The site considered here, on the mesencephalic astrocyte-derived neurotrophic factor homolog of Caenorhabditis elegans, poses a problem of mixed chemistry. One patch sets aromatic rings beside a loop bearing a glutamate, while the other is rich in basic side chains. A binder has to cover the nonpolar surface without stranding charges or backbone groups away from water.

Target sequence: AAPQCEVCKKVLDDVMAKVPAGDKSKPDAIGKVIREHCETTRNKENKFCFYIGALPESATSIMNEVTKPLSWSMPTEKVCLEKLKGKDAQICELKYDKPLDWKTIDLKKMRVKELKNILGEWGEVCKGCTEKAELIKRIEELKPKYVKEEL

Starting design, a 79-residue helical minibinder: SIPALAIEIRQAQHRIKELGFAAEEMPDEKFMKVDRIVKRAFKRAAREMARGPKTEAEARRILRRARRSEREIRRIMNA

This is the structural model for those sequences.
């Protein structure tokens, strides 16, 4: 089974790796790094950022419940499980999608949301796409860059 | 006031984002329509909020547009 709060832990680990050593005890400095990190998140990580109040469109915020324990050097897994899970159940319910088996999938049978998730994981966009077929074409164009097939 | 209107604008944007997430569970046709409106709304809103409204009239226009987008999304999801 996937670890609990896996998206929360991953994002906070990435954030704390970016925080300068001299700032790791400063909640406001940590919060700044979180907001900057969240600007480029996609898919499940962007949902996590939204739920904690780190996005501009977030009307509610629990950022103090994130930054304060981090500033006390609490491990990220404990922050997620002991400080955040009880504040908003959606946070720890986020899970990464299963890896795709590129040898067996049929893009035409996938949901549009799943196709958009593929592009999001690659950091790519489909500009001006209004139809499912355009998403599929874009994914197929990018496949050689991101998917390595073996004989 | 401009600060009070800014709070209302953020609240409307928050609801639009939540609706976008809810639309992910809907059939592709509805999801695609909703996602397009959500993305357009936030692209425009990012530009407007970066400048900040200088007058209450400007803030009210931004708020009305956000509420219109929210209503359109709800109509699509309920159709």
């Amino acid at each position: 089974a996937a670890p609990q709060c896996e998206v929360c832990k991953k994002v906070l680990d990435d954030v704390m790796a970016k925080v300068p050593a001299g700032d790791k005890s400063k909640p406001d400095a940590i919060g700044k790094v979180i907001r900057e990190h969240c600007e480029t998140t996609r898919n499940k990580e962007n949902k996590f950022c939204f739920y904690i109040g780190a996005l501009p469109e977030s009307a509610t915020s629990i950022m103090n419940e994130v930054t304060k324990p981090l500033s006390w050097s609490m491990p990220t897994e404990k922050v997620c499980l002991e400080k955040l899970k009880g504040k908003d159940a959606q946070i720890c319910e986020l899970k990464y999608d299963k890896p795709l088996d590129w040898k067996t999938i049929d893009l035409k049978k996938m949901r549009v949301k799943e196709l958009k998730n593929i592009l999001g994981e690659w950091g790519e966009v489909c500009k001006g796409c209004t139809e499912k077929a355009e998403l599929i074409k874009r994914i197929e164009e990018l496949k050689p860059k991101y998917v390595k097939e073996e004989l | 006031s401009i600060p009070a209107l800014a709070i209302e604008i953020r609240q409307a944007q928050h609801r639009i984002k939540e609706l976008g997430f809810a639309a992910e569970e809907m059939p592709d046709e509805k999801f695609m329509k909703v996602d397009r409106i959500v993305k357009r709304a936030f692209k425009r809103a990012a530009r407007e909020m970066a400048r900040g409204p200088k007058t209450e009239a400007e803030a009210r226009r931004i708020l009305r547009r956000a509420r219109r987008s929210e209503r359109e999304i709800r109509r699509i999801m309920n159709a």

Every structure, gain, loss and neutral effect below is a computational estimate rather than a measurement. Each candidate is compared with its parent, the best design so far, and substitutions carry forward only where stated.

## Candidate 1

In p.Phe21Leu/p.Ala46Lys, helix 1 gives up a ring lying against target Lys47, Phe50 and Tyr51; binder Ala46 has no steady contact. Association seems to improve slightly in the prediction, and this becomes the parent. Leu21 keeps the first two contacts, and the salt bridge to target Lys113 passes from binder Glu24 to Glu25. Lys46 engages nothing, so the gain has no clear source.

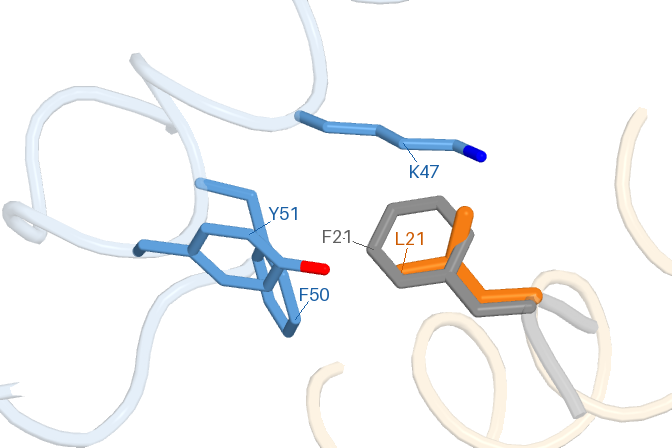
Binder p.Phe21Leu, old side chain gray and new orange, with target Lys47, Phe50 and Tyr51 in blue. The close-ups each come from a single predicted structure, whose polar contacts are dashed; the description keeps to bonds found in a majority of the models.

## Candidate 2

Of the residues replaced in p.Gln13Met/p.Lys39Glu/p.Lys46Arg, only Gln13 steadily touches the target, at Glu57. After these substitutions, predicted affinity is about the same. Binder Glu39 pairs with target Lys116, while Met13 only grazes Glu57, so small gains and losses may cancel.

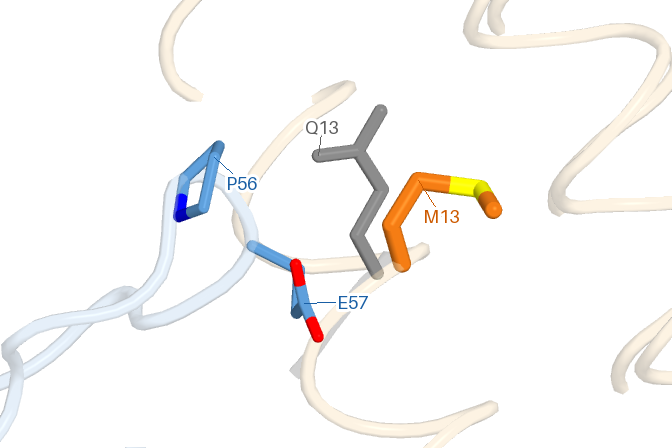
Binder p.Gln13Met beside target Pro56 and Glu57.

## Candidate 3

The set p.Leu21Phe/p.Phe42Leu/p.Lys46Arg replaces Leu21, on target Lys47 and Phe50, Phe42, on target Glu57, and the unengaged Lys46. This variant is predicted to perform better than the parent and succeeds it. Phe21 regains target Tyr51, Leu42 keeps Glu57, and Arg46 rests on target Pro56 while bridging to target Glu39 and Glu57. Broader packing and charge pairing may both help, though neither is isolated.

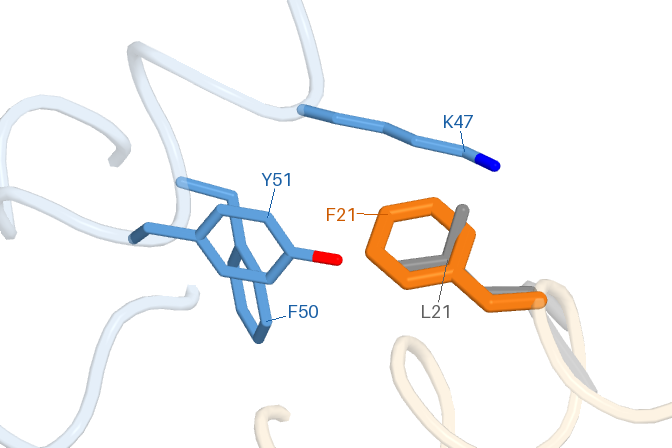
Binder p.Leu21Phe beside target Lys47, Phe50 and Tyr51.

## Candidate 4

Next, p.Glu29Asp/p.Arg46Lys/p.Arg51Glu alters the doubly bridged Arg46 and two helix 2 residues without steady contacts. Should it be adopted, the target is expected to be held about equally tightly. Lys46 merely brushes target Glu39 and Pro56, suggesting that the arginine's salt bridges add little.

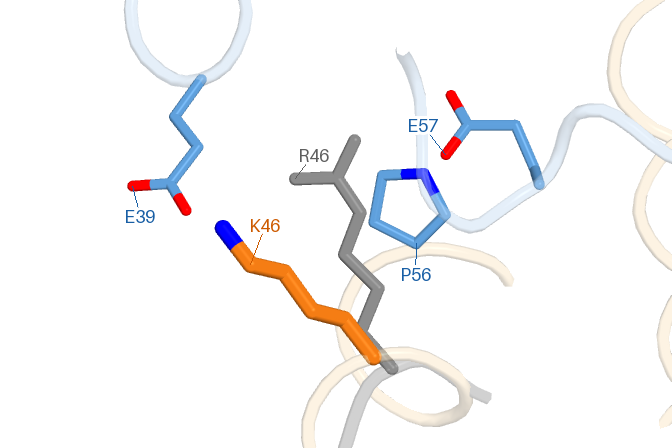
Binder p.Arg46Lys near target Glu39, Pro56 and Glu57.

## Candidate 5

In p.His14Ile/p.Pro27Met/p.Asp28Met, the outgoing His14 lies on target Phe50 and Ala59 and hydrogen-bonds to the backbone of Glu57 and Ala59. Pro27 skims target Arg111, and Asp28 pairs with target Arg111 and Lys132 and bonds to the Val112 backbone. With these introduced, computed affinity falls sharply. No reliable pose emerges, so the loss of polar anchors is only a plausible cause.

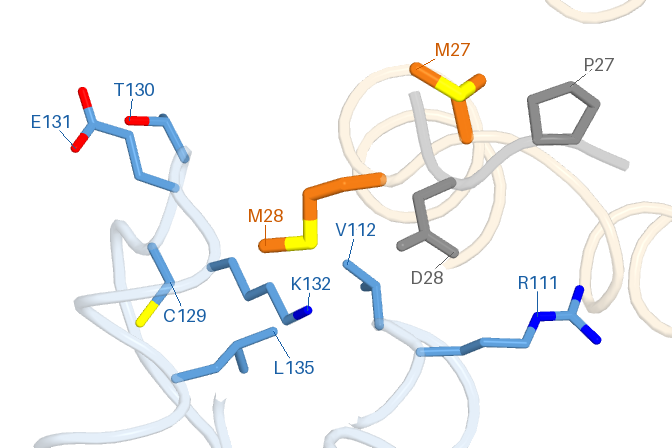
Binder p.Pro27Met/p.Asp28Met near target Arg111, Val112 and Lys132.

## Candidate 6

The pair p.Met26Thr/p.Pro27Tyr changes the binder loop, where the Met26 backbone bonds to target Arg111 and Pro27 skims it. Predicted standing against the parent: it underperforms. Tyr27 gains contacts with target Lys109, Met110, Arg111 and Lys132, but binder Thr26 and Glu24 lack the former backbone bonds to Arg111. Removing the rigid proline may reshape the loop at a cost the new packing cannot repay.

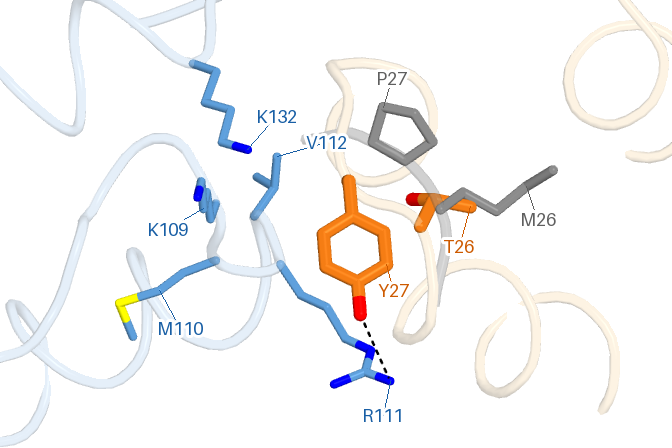
Binder p.Met26Thr/p.Pro27Tyr near target Lys109, Arg111 and Lys132, with the old binder superposed on the new pose.

## Candidate 7

The set p.Gln13Met/p.Phe21Trp/p.Val38Thr replaces Gln13, on target Glu57, Phe21, on the aromatic patch, and the unengaged Val38. Modelled association seems to hold. Met13 adds target Pro56, while Trp21 keeps target Lys47 and Phe50 but misses Tyr51. A larger ring apparently fits without offering more.

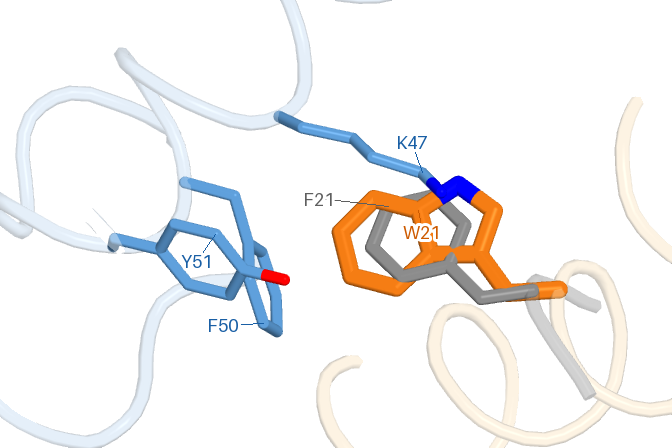
Binder p.Phe21Trp beside target Lys47, Phe50 and Tyr51.

## Candidate 8

Alongside Phe21 and the loop proline, p.Phe21Tyr/p.Glu24Gln/p.Pro27Ile changes Glu24, which pairs with target Lys47 and Lys113. After these substitutions, predicted affinity is far lower. The binder cannot be placed with confidence. Lost charge, a buried hydroxyl or an altered loop could each be responsible.

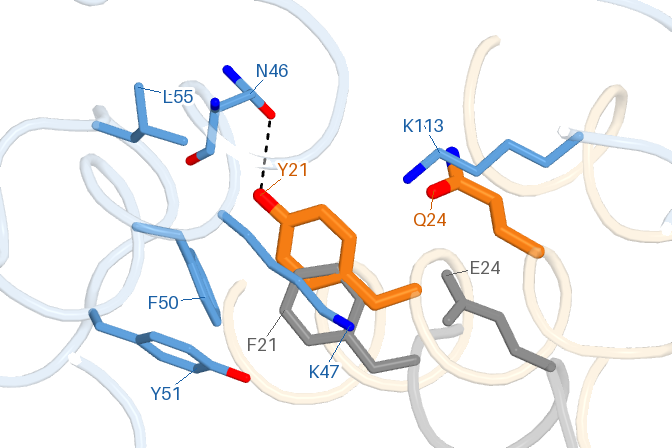
Binder p.Phe21Tyr/p.Glu24Gln near target Lys47, Phe50, Tyr51 and Lys113.

## Candidate 9

In p.Glu18Leu/p.Leu42Arg/p.Arg46Tyr, the old Glu18 touches target Phe50, Leu42 touches target Glu57, and Arg46 bridges two target glutamates. The variant performs worse than the parent in the prediction. Leu18 keeps Phe50, and Arg42 and Tyr46 both bond to Glu57, but binder His14 loses its backbone-to-backbone bond there. The new side chains may displace the target loop.

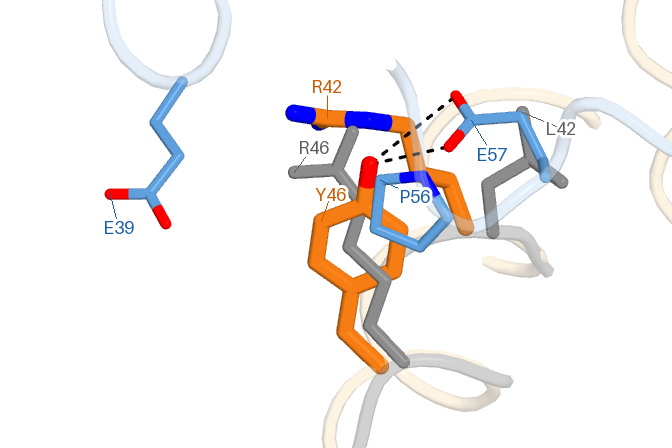
Binder p.Leu42Arg/p.Arg46Tyr near target Glu39, Pro56 and Glu57.

## Candidate 10

The pair p.Phe21Glu/p.Arg46Tyr removes the ring on the target's aromatic patch and the bridging arginine. Should it be adopted, the target is expected to be held more weakly. Glu21 hydrogen-bonds to target Tyr51 but leaves Phe50, while Tyr46 bonds to target Glu57. A carboxylate probably suits this nonpolar surface poorly, although Tyr46 may share the blame.

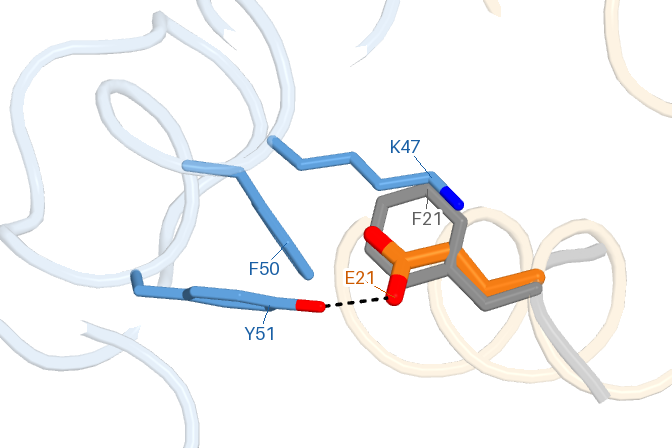
Binder p.Phe21Glu beside target Lys47, Phe50 and Tyr51.

## Candidate 11

The set p.Lys17Tyr/p.Met26Gln/p.Phe31Tyr replaces Lys17, which bonds to target Asn46, lies on Phe50 and pairs with Glu57. Met26 bonds to target Arg111, and Phe31 covers target Val112, Lys113 and Lys116. With these introduced, computed affinity falls. Gln26 keeps the backbone bond, Tyr31 leaves Lys116, and Tyr17 retains its neighbours without the salt bridge. That missing charge pair is a plausible cause.

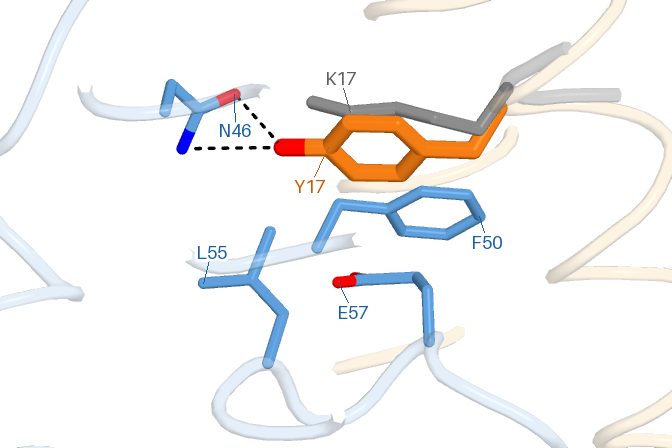
Binder p.Lys17Tyr among target Asn46, Phe50, Leu55 and Glu57.

## Candidate 12

The pair p.His14Met/p.Pro27Gln exchanges the histidine bonded to the target loop and the proline near target Arg111. Its computed standing is below the parent's. Met14 still touches target Phe50 and Ala59 but makes neither hydrogen bond, and Gln27 stays marginal. Packing alone seems insufficient at position 14, though losing proline may also matter.

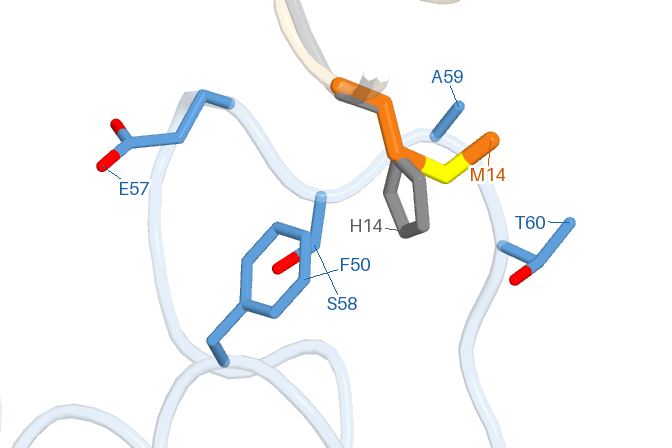
Binder p.His14Met beside target Phe50, Glu57 and Ala59.

## Candidate 13

In p.Met32Trp/p.Arg46Lys, the bridging arginine goes together with Met32, which meets target Val112, Thr130 and Glu131. Predicted association seems to hold. Trp32 also reaches target Cys129, Lys132 and Leu135, and Lys46 keeps the bridge to target Glu39. Contacts lost by binder Arg10 and Glu24 may offset the extra coverage.

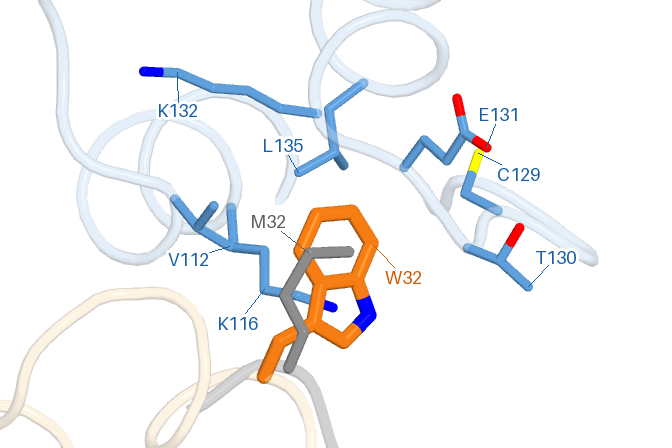
Binder p.Met32Trp near target Val112, Thr130, Glu131 and Leu135.

## Candidate 14

The set p.Val38Thr/p.Arg46Ala/p.Ala59Leu truncates the bridging arginine; binder Val38 and Ala59 have no steady target partners. After these substitutions, modelled affinity is about the same. None of the new residues engages the target, again suggesting that the arginine's salt bridges are dispensable, perhaps because water competes well for those charges.

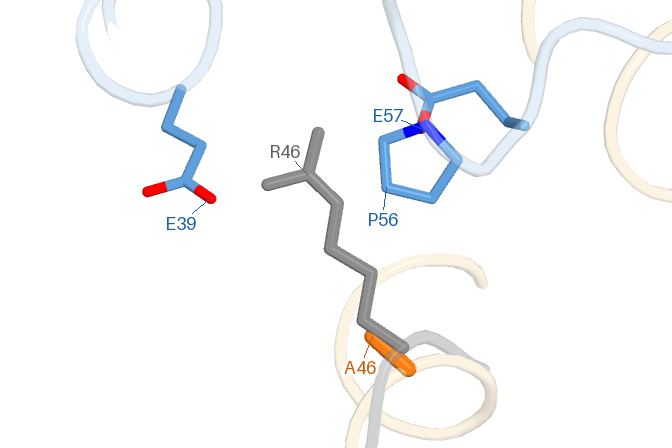
Binder p.Arg46Ala near target Glu39, Pro56 and Glu57.

## Candidate 15

In p.Gln11Met/p.His14Arg/p.Arg46Ala, the loop-bonded His14 and bridging Arg46 change along with Gln11, which grazes target Ala59. The variant is predicted to perform worse than the parent. Met11 stays peripheral and Ala46 unengaged, while Arg14 keeps target Phe50 and Glu57 but trades Ala59 for Ser58. Since Ala46 is tolerated in candidate 14, suspicion falls on the long arginine.

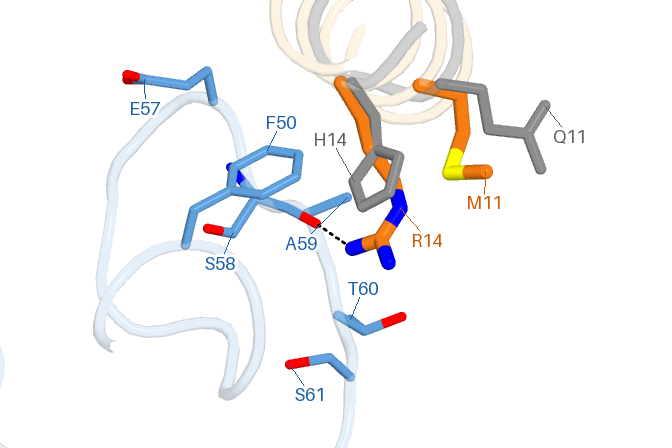
Binder p.Gln11Met/p.His14Arg near target Phe50, Glu57, Ser58 and Ala59.

## Candidate 16

The set p.His14Arg/p.Gly20Leu/p.Arg46Ala changes the same two contact residues, now with the unengaged Gly20. Should it be adopted, a weaker hold on the target is expected. Leu20 finds no partner and Ala46 touches target Pro56. Arg14 lies on target Phe50 and Ala59 but again lacks the bond to the Ala59 backbone, which may require histidine's compact geometry.

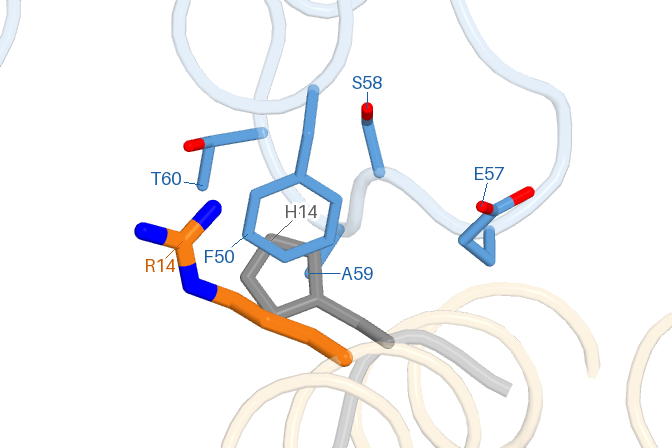
Binder p.His14Arg beside target Phe50, Glu57 and Ala59.

## Candidate 17

The pair p.Met26Trp/p.Arg46Asn replaces the methionine bonded to target Arg111 and the bridging arginine. With both introduced, computed affinity holds steady. Binder Asn46 touches target Pro56 and hydrogen-bonds to Glu57. Trp26 preserves the bond to Arg111, probably because it uses the binder's main chain.

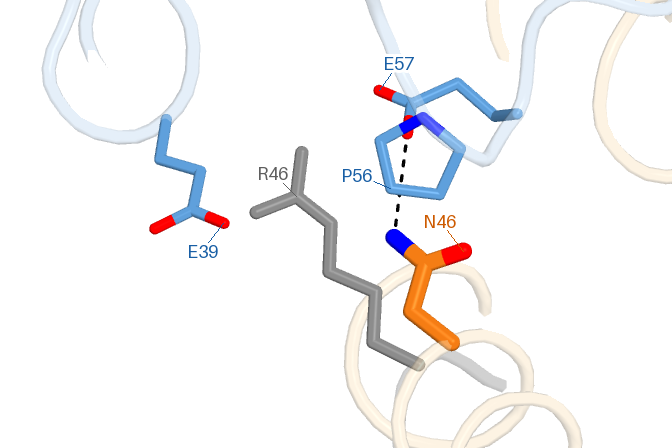
Binder p.Arg46Asn near target Glu39, Pro56 and Glu57.

## Candidate 18

In p.Phe31Glu/p.Met32Ile, both outgoing residues rest on target Val112, with Phe31 also against Lys113 and Lys116. In predicted standing, the candidate matches the parent. Glu31 pairs with Lys116 and bonds to the Lys113 backbone, while Ile32 adds target Lys132. In this basic patch, charge pairing may compensate for the lost ring.

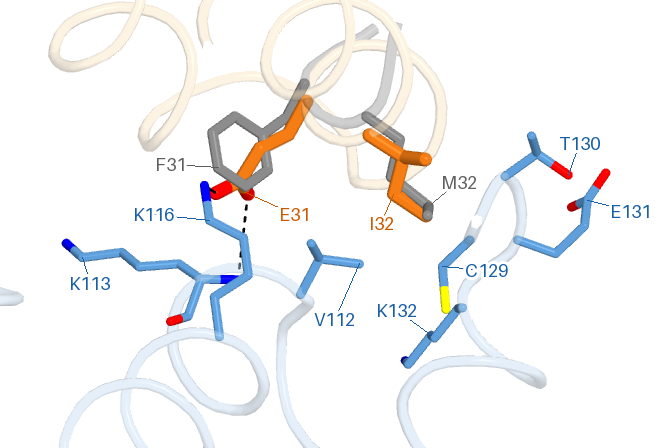
Binder p.Phe31Glu/p.Met32Ile near target Val112, Lys113, Lys116 and Lys132.

## Candidate 19

The set p.Ser1Gly/p.Gln13Met/p.Arg61Ala replaces Gln13, on target Glu57, and two residues without steady target contacts. Modelled association seems to improve, and this becomes the parent. Met13 keeps Glu57, binder Leu42 leaves it, and Gly1 and Ala61 remain unengaged. The contacts do not explain the gain, and Met13 also occurs in two neutral candidates.

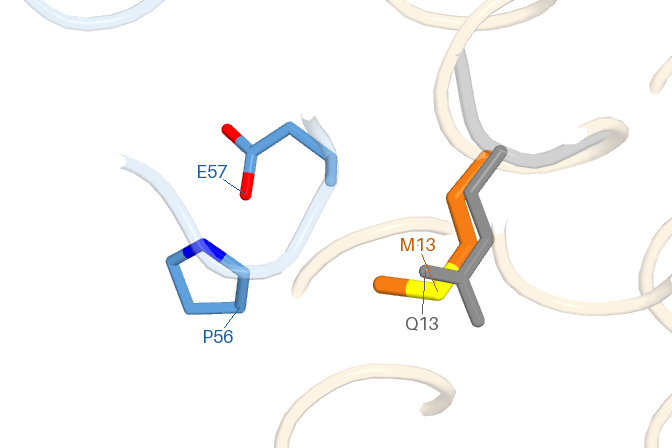
Binder p.Gln13Met beside target Pro56 and Glu57.

## The resulting design

Candidate 19 is the best overall, with a confidently modelled interface and a predicted standing far above the start. It descends through candidates 1 and 3, and its net change is p.Ser1Gly/p.Gln13Met/p.Phe42Leu/p.Ala46Arg/p.Arg61Ala.

Final sequence: GIPALAIEIRQAMHRIKELGFAAEEMPDEKFMKVDRIVKRALKRARREMARGPKTEAEARAILRRARRSEREIRRIMNA

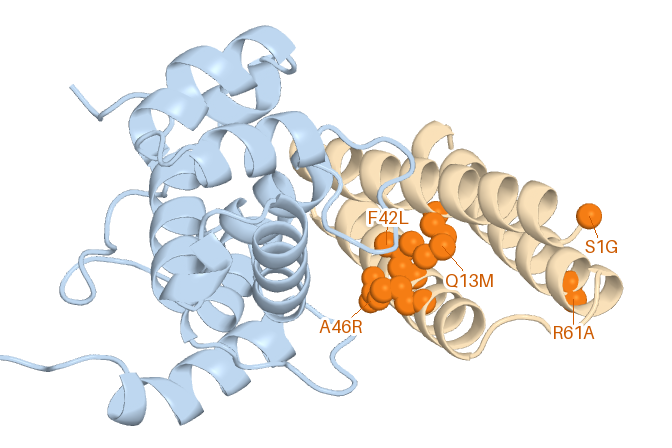
The whole final complex, target pale blue and binder pale orange, with side chains that differ from the start as orange spheres.

## What the target asks of a binder

Because substitutions come in groups, each preference is an inference. On helix 1, the predictions favor His14, which combines packing on target Phe50 with hydrogen bonds to the loop backbone, and Lys17 opposite target Glu57. They also favor a hydrophobic residue at position 21, where phenylalanine, leucine and tryptophan all appear acceptable.

Facing the basic patch, the favored design keeps acidic Glu24, Asp28 and Asp35, the last paired with target Lys116, and a Pro27 loop that presents backbone to target Arg111. Binder positions 31 and 32 cover target Val112 and allow more variety, including glutamate at 31 and tryptophan or isoleucine at 32. Binder position 46 accepts arginine, lysine, asparagine or alanine.

The predictions argue against replacing His14 or Pro27, removing the charges at binder positions 17, 24 and 28, or placing a carboxylate at 21. Tyrosine at 21 or 46 appears only in candidates predicted to be weaker. Overall, they favor preserving the backbone hydrogen bonds to both target loops over adding contacts with larger side chains.